# Side-Chain Recognition Between a Minibinder and PhaE

The starting design is a 73-residue, four-helix minibinder that sits across a helical surface and an extended loop of its target, the poly(3-hydroxyalkanoate) polymerase subunit PhaE from Pseudomonadota. Every structure and binding outcome here comes from computation, not experiment.

Target sequence: MPRLSAPPDRFSQNWLQSLDGRTSIAQVMRERWQQFTDDLGGSDRLSYAQRSLVERALWLEYWMQQQEQALAAGGDFDVGKWTQAANSLQGICAKLGLERQARDVPDLADYLKAKAAQ

Starting binder: LSRKILLSMLKNFKGSGPKMKKPFKDFRNAFLKNFKLNEKSGTKNLNEAEEIVKDGDDKDIDDVAEYMFDIFQ

The predicted pose of the binder on its target:
């Protein structure tokens, strides 16, 4: 099975296991897998479908970060595709039961007033 | 999502001119939902933020980016 030097351009099943383990990106992505599955009670408690969703969530997160980095470097940015990926990622988190209670948003006018007083 | 990236996104929206309205609305809704922020207070404040981005100078936009960065933490 060929080793990948980076996450693939499109989601594929088992892309995480296909990464060359000697690369820093493979170490980072596998650490994120561990943290994500730990939040769900450990990878051994997850179904195949749940593990597939986690793997897809990690791919989406990586893809979104690449688009953000391109924007920061002066490249073009398709906010519509980024938003689609964000919505997909959120849908996965909801299916995995990772949603939390919504927090109130501080008043912008008060925030700006407090900042100006600094 | 870093403060620098948020700032870059806001400048990109401003660069779109009048066409920023729909893309900003879609981004706002995804932002609020992704970071589990109250929809009512979030929409109100980010609508105000949109107006600042449209009309504001670089400092105003930087302040909005900082606000957005702080609220999702």

The binder's first two helices rest Met9, Phe13 and Phe27 on a nonpolar patch formed by target Leu71, Phe77, Val79 and Trp82. The following binder loop pairs its backbone with that of target Arg103, and the third and fourth helices meet the target from Arg103 to Lys115. All substitutions are in the binder.

## 1. F13V, A30G and F35A

Phe13 in the first helix rests on target Val79. In the second, Ala30 grazes target Thr83, Ala86 and Asn87, and Phe35 grazes target Arg103. Predicted affinity is diminished relative to the starting design. The mutant cannot be placed reliably; lost nonpolar bulk or a helix loosened by glycine could be responsible.

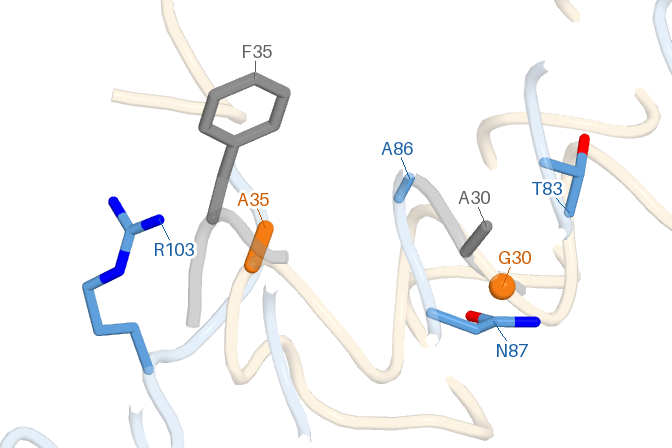
A30G and F35A near target Thr83, Ala86, Asn87 and Arg103, with old side chains gray, new ones orange and target residues blue. In every panel, a dashed line is a polar contact in that particular model; some don't hold up in repeat predictions, and the text doesn't count them.

## 2. Q73D

Gln73, the binder's last residue, only brushes target Arg103. The modelled complex is about as tight as that of the starting design, which is kept. Asp73 makes no steady contact, which probably explains the tolerance; elsewhere, binder Asn12 now meets target Leu71.

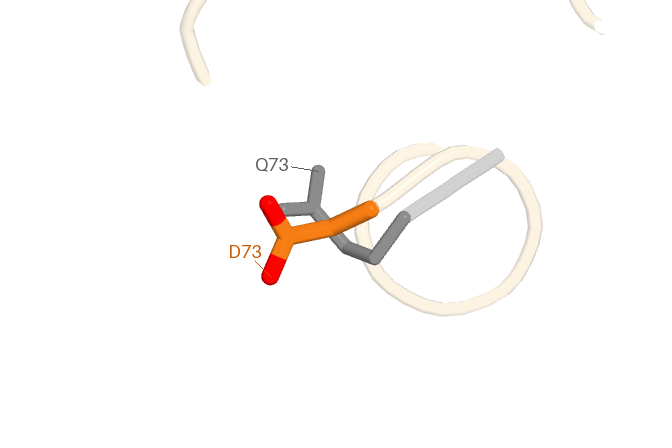
Q73D, with no target residue near enough to draw.

## 3. A30M

Methionine replaces the small alanine facing target Thr83, Ala86 and Asn87. The mutant is predicted to bind less strongly than the best design so far. Its binding geometry is uncertain, but a long side chain may not fit between the two helices.

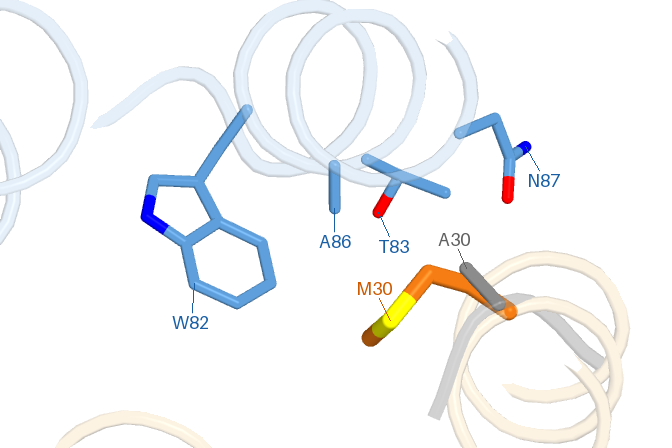
A30M beside target Trp82, Thr83, Ala86 and Asn87.

## 4. Q73M

The terminal glutamine near target Arg103 becomes nonpolar. Computed affinity falls below that of the best design so far. No dependable arrangement emerges, and glutamine's marginal contact does not explain the loss.

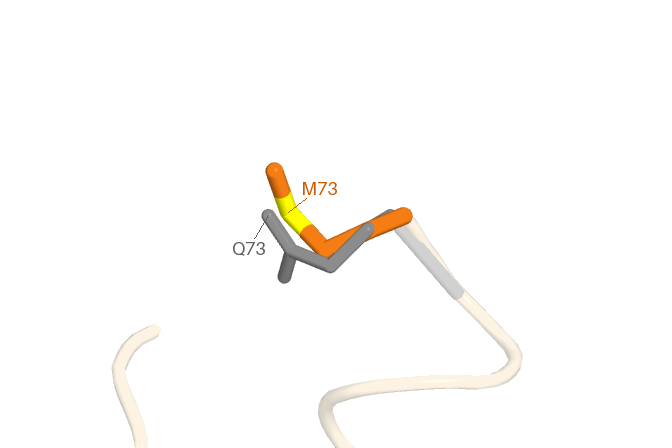
Q73M, with no target residue within drawing distance.

## 5. F13M, Y67V and F72W

Phe13 touches target Val79. In the fourth helix, Tyr67 lies against target Leu108 and Tyr111 and hydrogen-bonds to the Pro106 backbone, while the backbone of Phe72 bonds to target Arg103. The complex is predicted to be less tight than with the best design so far. Its contacts are unresolved. Valine lacks tyrosine's reach and hydroxyl, a plausible cost, though no substitution is isolated.

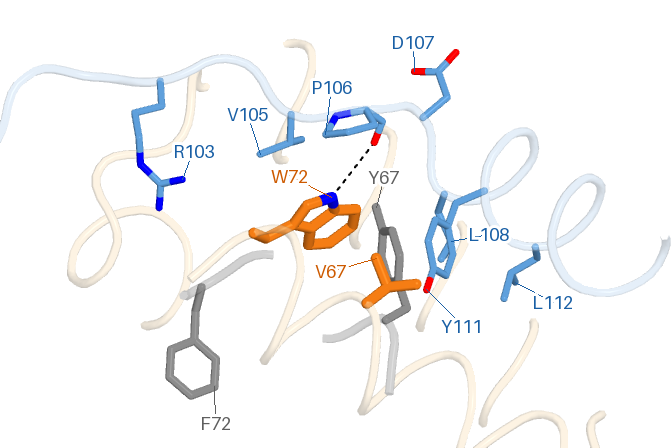
Y67V and F72W with target Arg103, Pro106, Leu108 and Tyr111.

## 6. K36E

Lys36, in the binder's central loop, forms a salt bridge with target Glu99, touches Arg100 and pairs backbones with Arg103. The mutant is expected to bind about as strongly as the best design so far and is not carried forward. Glu36 keeps the pairing and gains a salt bridge and hydrogen bond to target Arg100; the binder's Phe35 backbone also bonds to Arg103. One charge partner apparently substitutes for another.

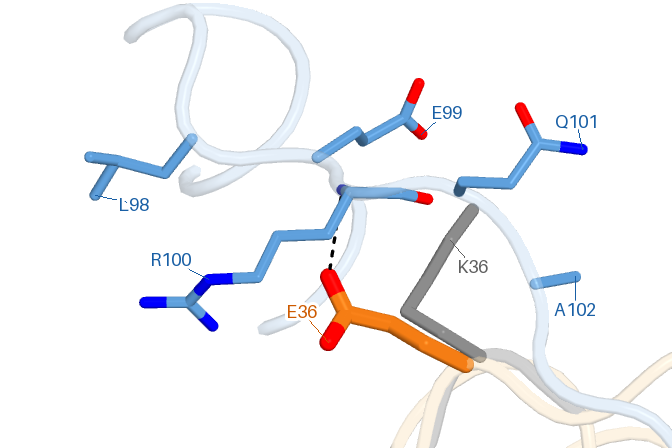
K36E beside target Glu99, Arg100 and Gln101.

## 7. K33H

Lys33 in the second helix lies against target Gln90. With histidine there, predicted affinity is diminished versus the best design so far. The new contacts are uncertain, but a short, rigid ring may fail to reproduce the packing of lysine's flexible chain.

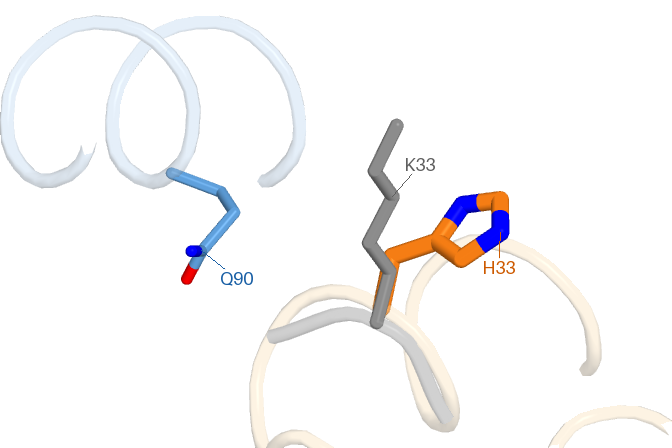
K33H next to target Gln90.

## 8. A30V, K36G and Q73N

Ala30 skims the target helix around Ala86, Lys36 engages target Glu99, Arg100 and Arg103, and Gln73 brushes that last arginine. The computed complex is less tight than that of the best design so far. It has no trustworthy geometry. Crowding at position 30 would agree with A30M, but this mutant cannot apportion the loss.

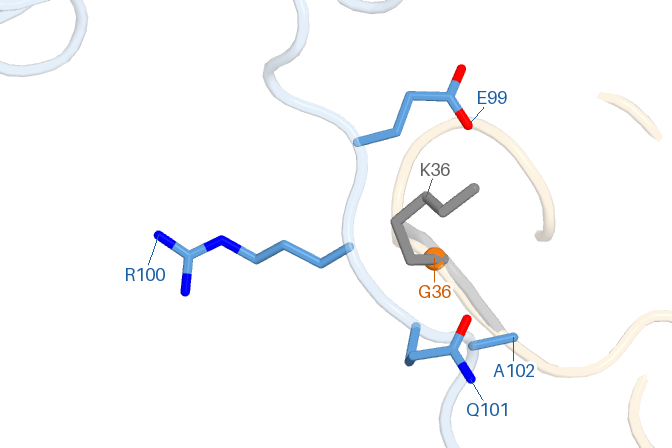
K36G, overlaid on the earlier design's pose, near target Glu99 and Arg100.

## 9. S41V, E48F and F72H

In the third helix, Ser41 hydrogen-bonds to the target Val105 backbone, and Glu48 sits near the like-charged target Asp107. Phe72 bonds through its backbone to target Arg103. Predicted binding is about as strong as for the best design so far, which stays unchanged.

Val41 now packs against target Val105, Phe48 covers target Leu108 and Ala109, and His72 keeps the backbone bond. Binder Phe35 and Tyr67 gain contacts with target Arg103 and Pro106, respectively. These gains may be offset as binder Lys44 loses its salt bridge to target Asp107, and binder Asn45 its packing against Val105.

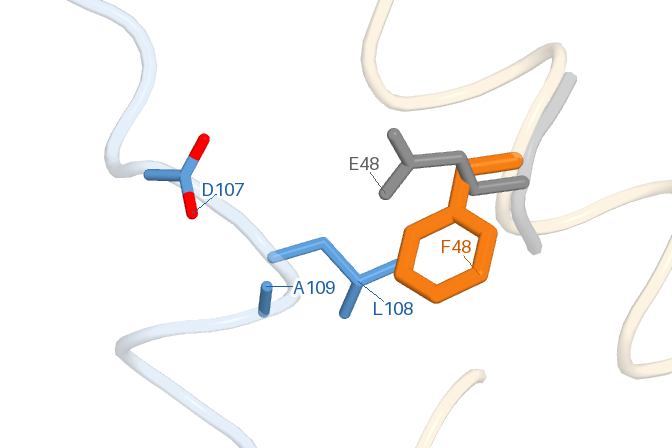
E48F beside target Asp107, Leu108 and Ala109.

## 10. D63I, Y67Q and I71G

All three positions lie in the fourth helix. Asp63 touches target Leu112 and forms a salt bridge with Lys115; Tyr67 engages target Pro106, Leu108 and Tyr111; Ile71 rests on target Pro106 and bonds through its backbone to Arg103. Predicted affinity drops far below that of the best design so far. No reliable placement remains, perhaps because much of this helix's packing surface is removed at once.

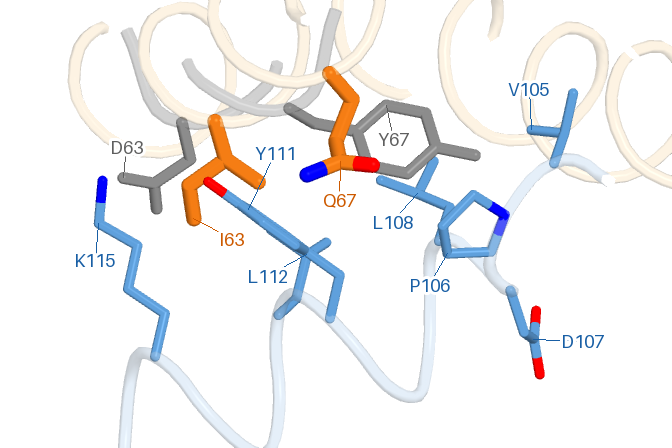
Y67Q and D63I, overlaid on the earlier design's pose, with target Pro106, Leu108, Tyr111, Leu112 and Lys115.

## 11. I71Y

Tyrosine replaces the isoleucine lying on target Pro106. The modelled complex holds less tightly than with the best design so far. The ring's position is uncertain, but it may be too bulky for a site that suits an aliphatic group.

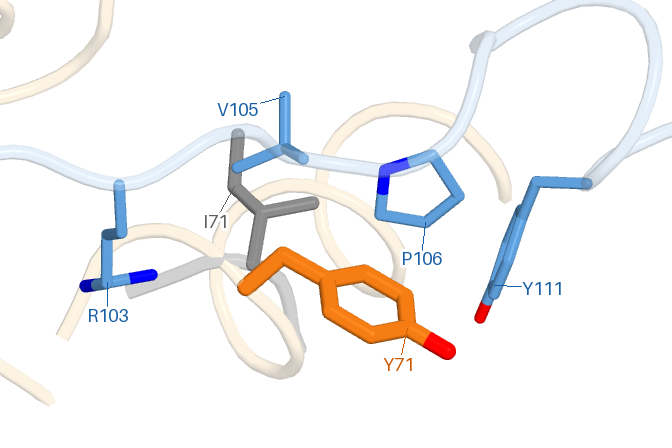
I71Y among target Arg103, Val105, Pro106 and Tyr111.

## 12. L1Q

Leu1, at the binder's amino terminus, touches target Glu68. The mutant is predicted to bind less strongly than the best design so far. With no clear binding mode, lost nonpolar packing is only a tentative explanation.

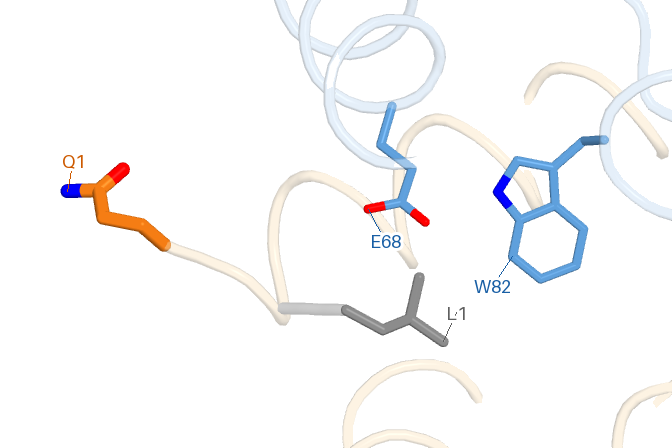
L1Q, overlaid on the earlier design's pose, near target Glu68 and Trp82.

## 13. F13Y

This substitution adds a hydroxyl to the ring resting on target Val79. Computed affinity is diminished against the best design so far. The contacts cannot be assigned, though burying a polar group on a nonpolar patch would plausibly be costly.

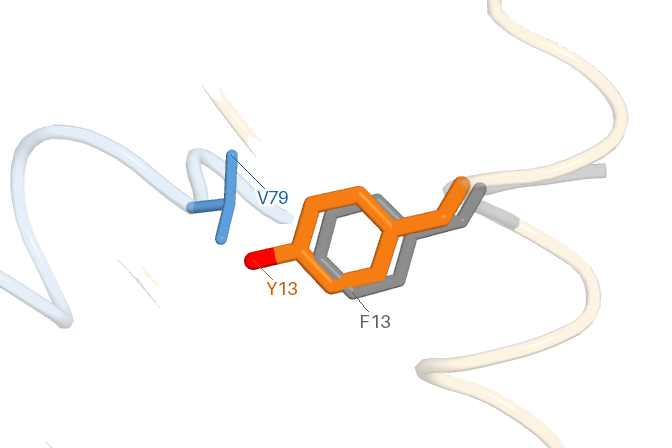
F13Y next to target Val79.

## 14. D26K, S41E and E66Q

Asp26 in the second helix grazes target Thr83, Ser41 bonds to the target Val105 backbone, and Glu66 in the fourth helix pairs with target Lys115. The complex is expected to be less tight than that of the best design so far. Its geometry is unsettled. A lost salt bridge or repulsion between binder Glu41 and target Asp104 could contribute, but neither is tested alone.

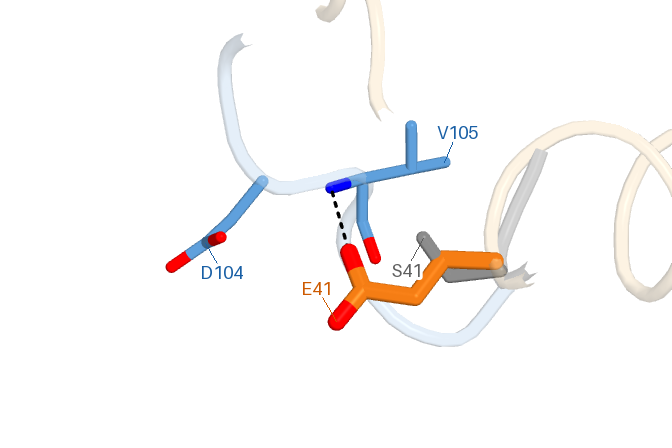
S41E beside target Asp104 and Val105.

## 15. K36G

Glycine removes the loop side chain that reaches target Glu99 and Arg100. The mutant is predicted to bind more strongly than the best design so far, and K36G is carried forward. Gly36 retains only the backbone bond to target Arg103. Since lysine and glutamate perform alike, the backbone pairing may be what matters, and glycine may let the loop adopt it with less strain. The loss in mutant 8 therefore probably involves A30V or Q73N.

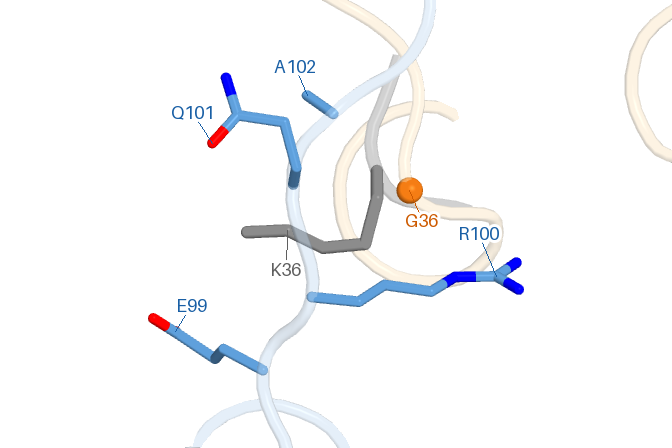
K36G beside target Glu99, Arg100, Gln101 and Ala102.

## 16. S8L, N34L and E48W

These substitutions are made on the K36G design. Ser8 in the first helix touches target Leu71, Asn34 in the second hydrogen-bonds to the target Ala86 backbone, and Glu48 lies near target Asp107. The modelled complex is far tighter than that of the best design so far, and all three are kept.

Leu8 covers target Leu71 and Ala72, Leu34 meets target Ala86, Leu89 and Gln90, and both Trp48 and binder Ile52 settle on target Leu108. Binder Leu1 and Lys44 lose their contacts with target Glu68 and Asp107, respectively. Broader nonpolar burial and relief of charge repulsion probably outweigh these losses, although no single substitution can be credited.

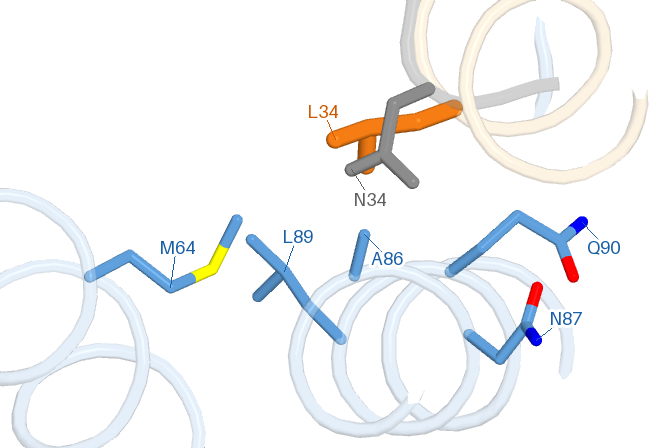
N34L among target Met64, Ala86, Leu89 and Gln90.

## What the predictions favor for PhaE

The best design overall carries S8L, N34L, K36G and E48W. Its interface is confidently modelled, and it is predicted to bind far more strongly than the start.

Final binder: LSRKILLLMLKNFKGSGPKMKKPFKDFRNAFLKLFGLNEKSGTKNLNWAEEIVKDGDDKDIDDVAEYMFDIFQ

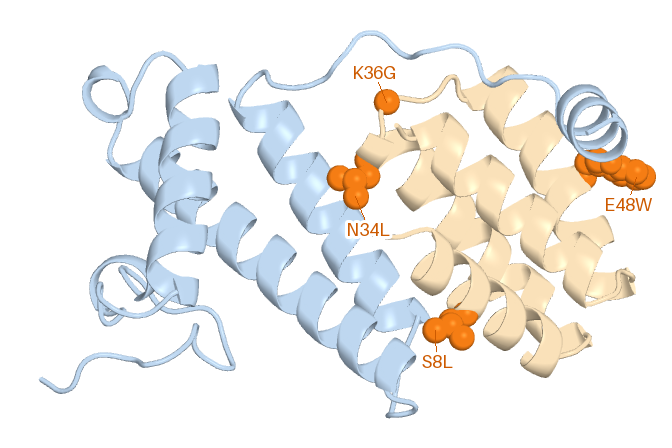
The whole final complex, with the target pale blue, the binder pale orange and side chains that differ from the start as orange spheres.

The predictions favor nonpolar packing on both sides of a backbone-paired loop. On one side, binder Leu8, Met9, Phe13, Phe27 and Leu34 cover the target from Leu71 to Gln90. On the other, binder Trp48, Ile52, Tyr67 and Ile71 gather around target Pro106, Leu108 and Tyr111, while the acidic binder Glu66 pairs with target Lys115. Between them, binder backbone groups hold target Arg103, with glycine preferred at position 36 over either charge tried.

The predictions also favor keeping a small residue at binder position 30 and lysine at 33. They disfavor tyrosine at 13 or 71, stripping the fourth helix of its packing residues and, for less evident reasons, glutamine at 1 or methionine at 73.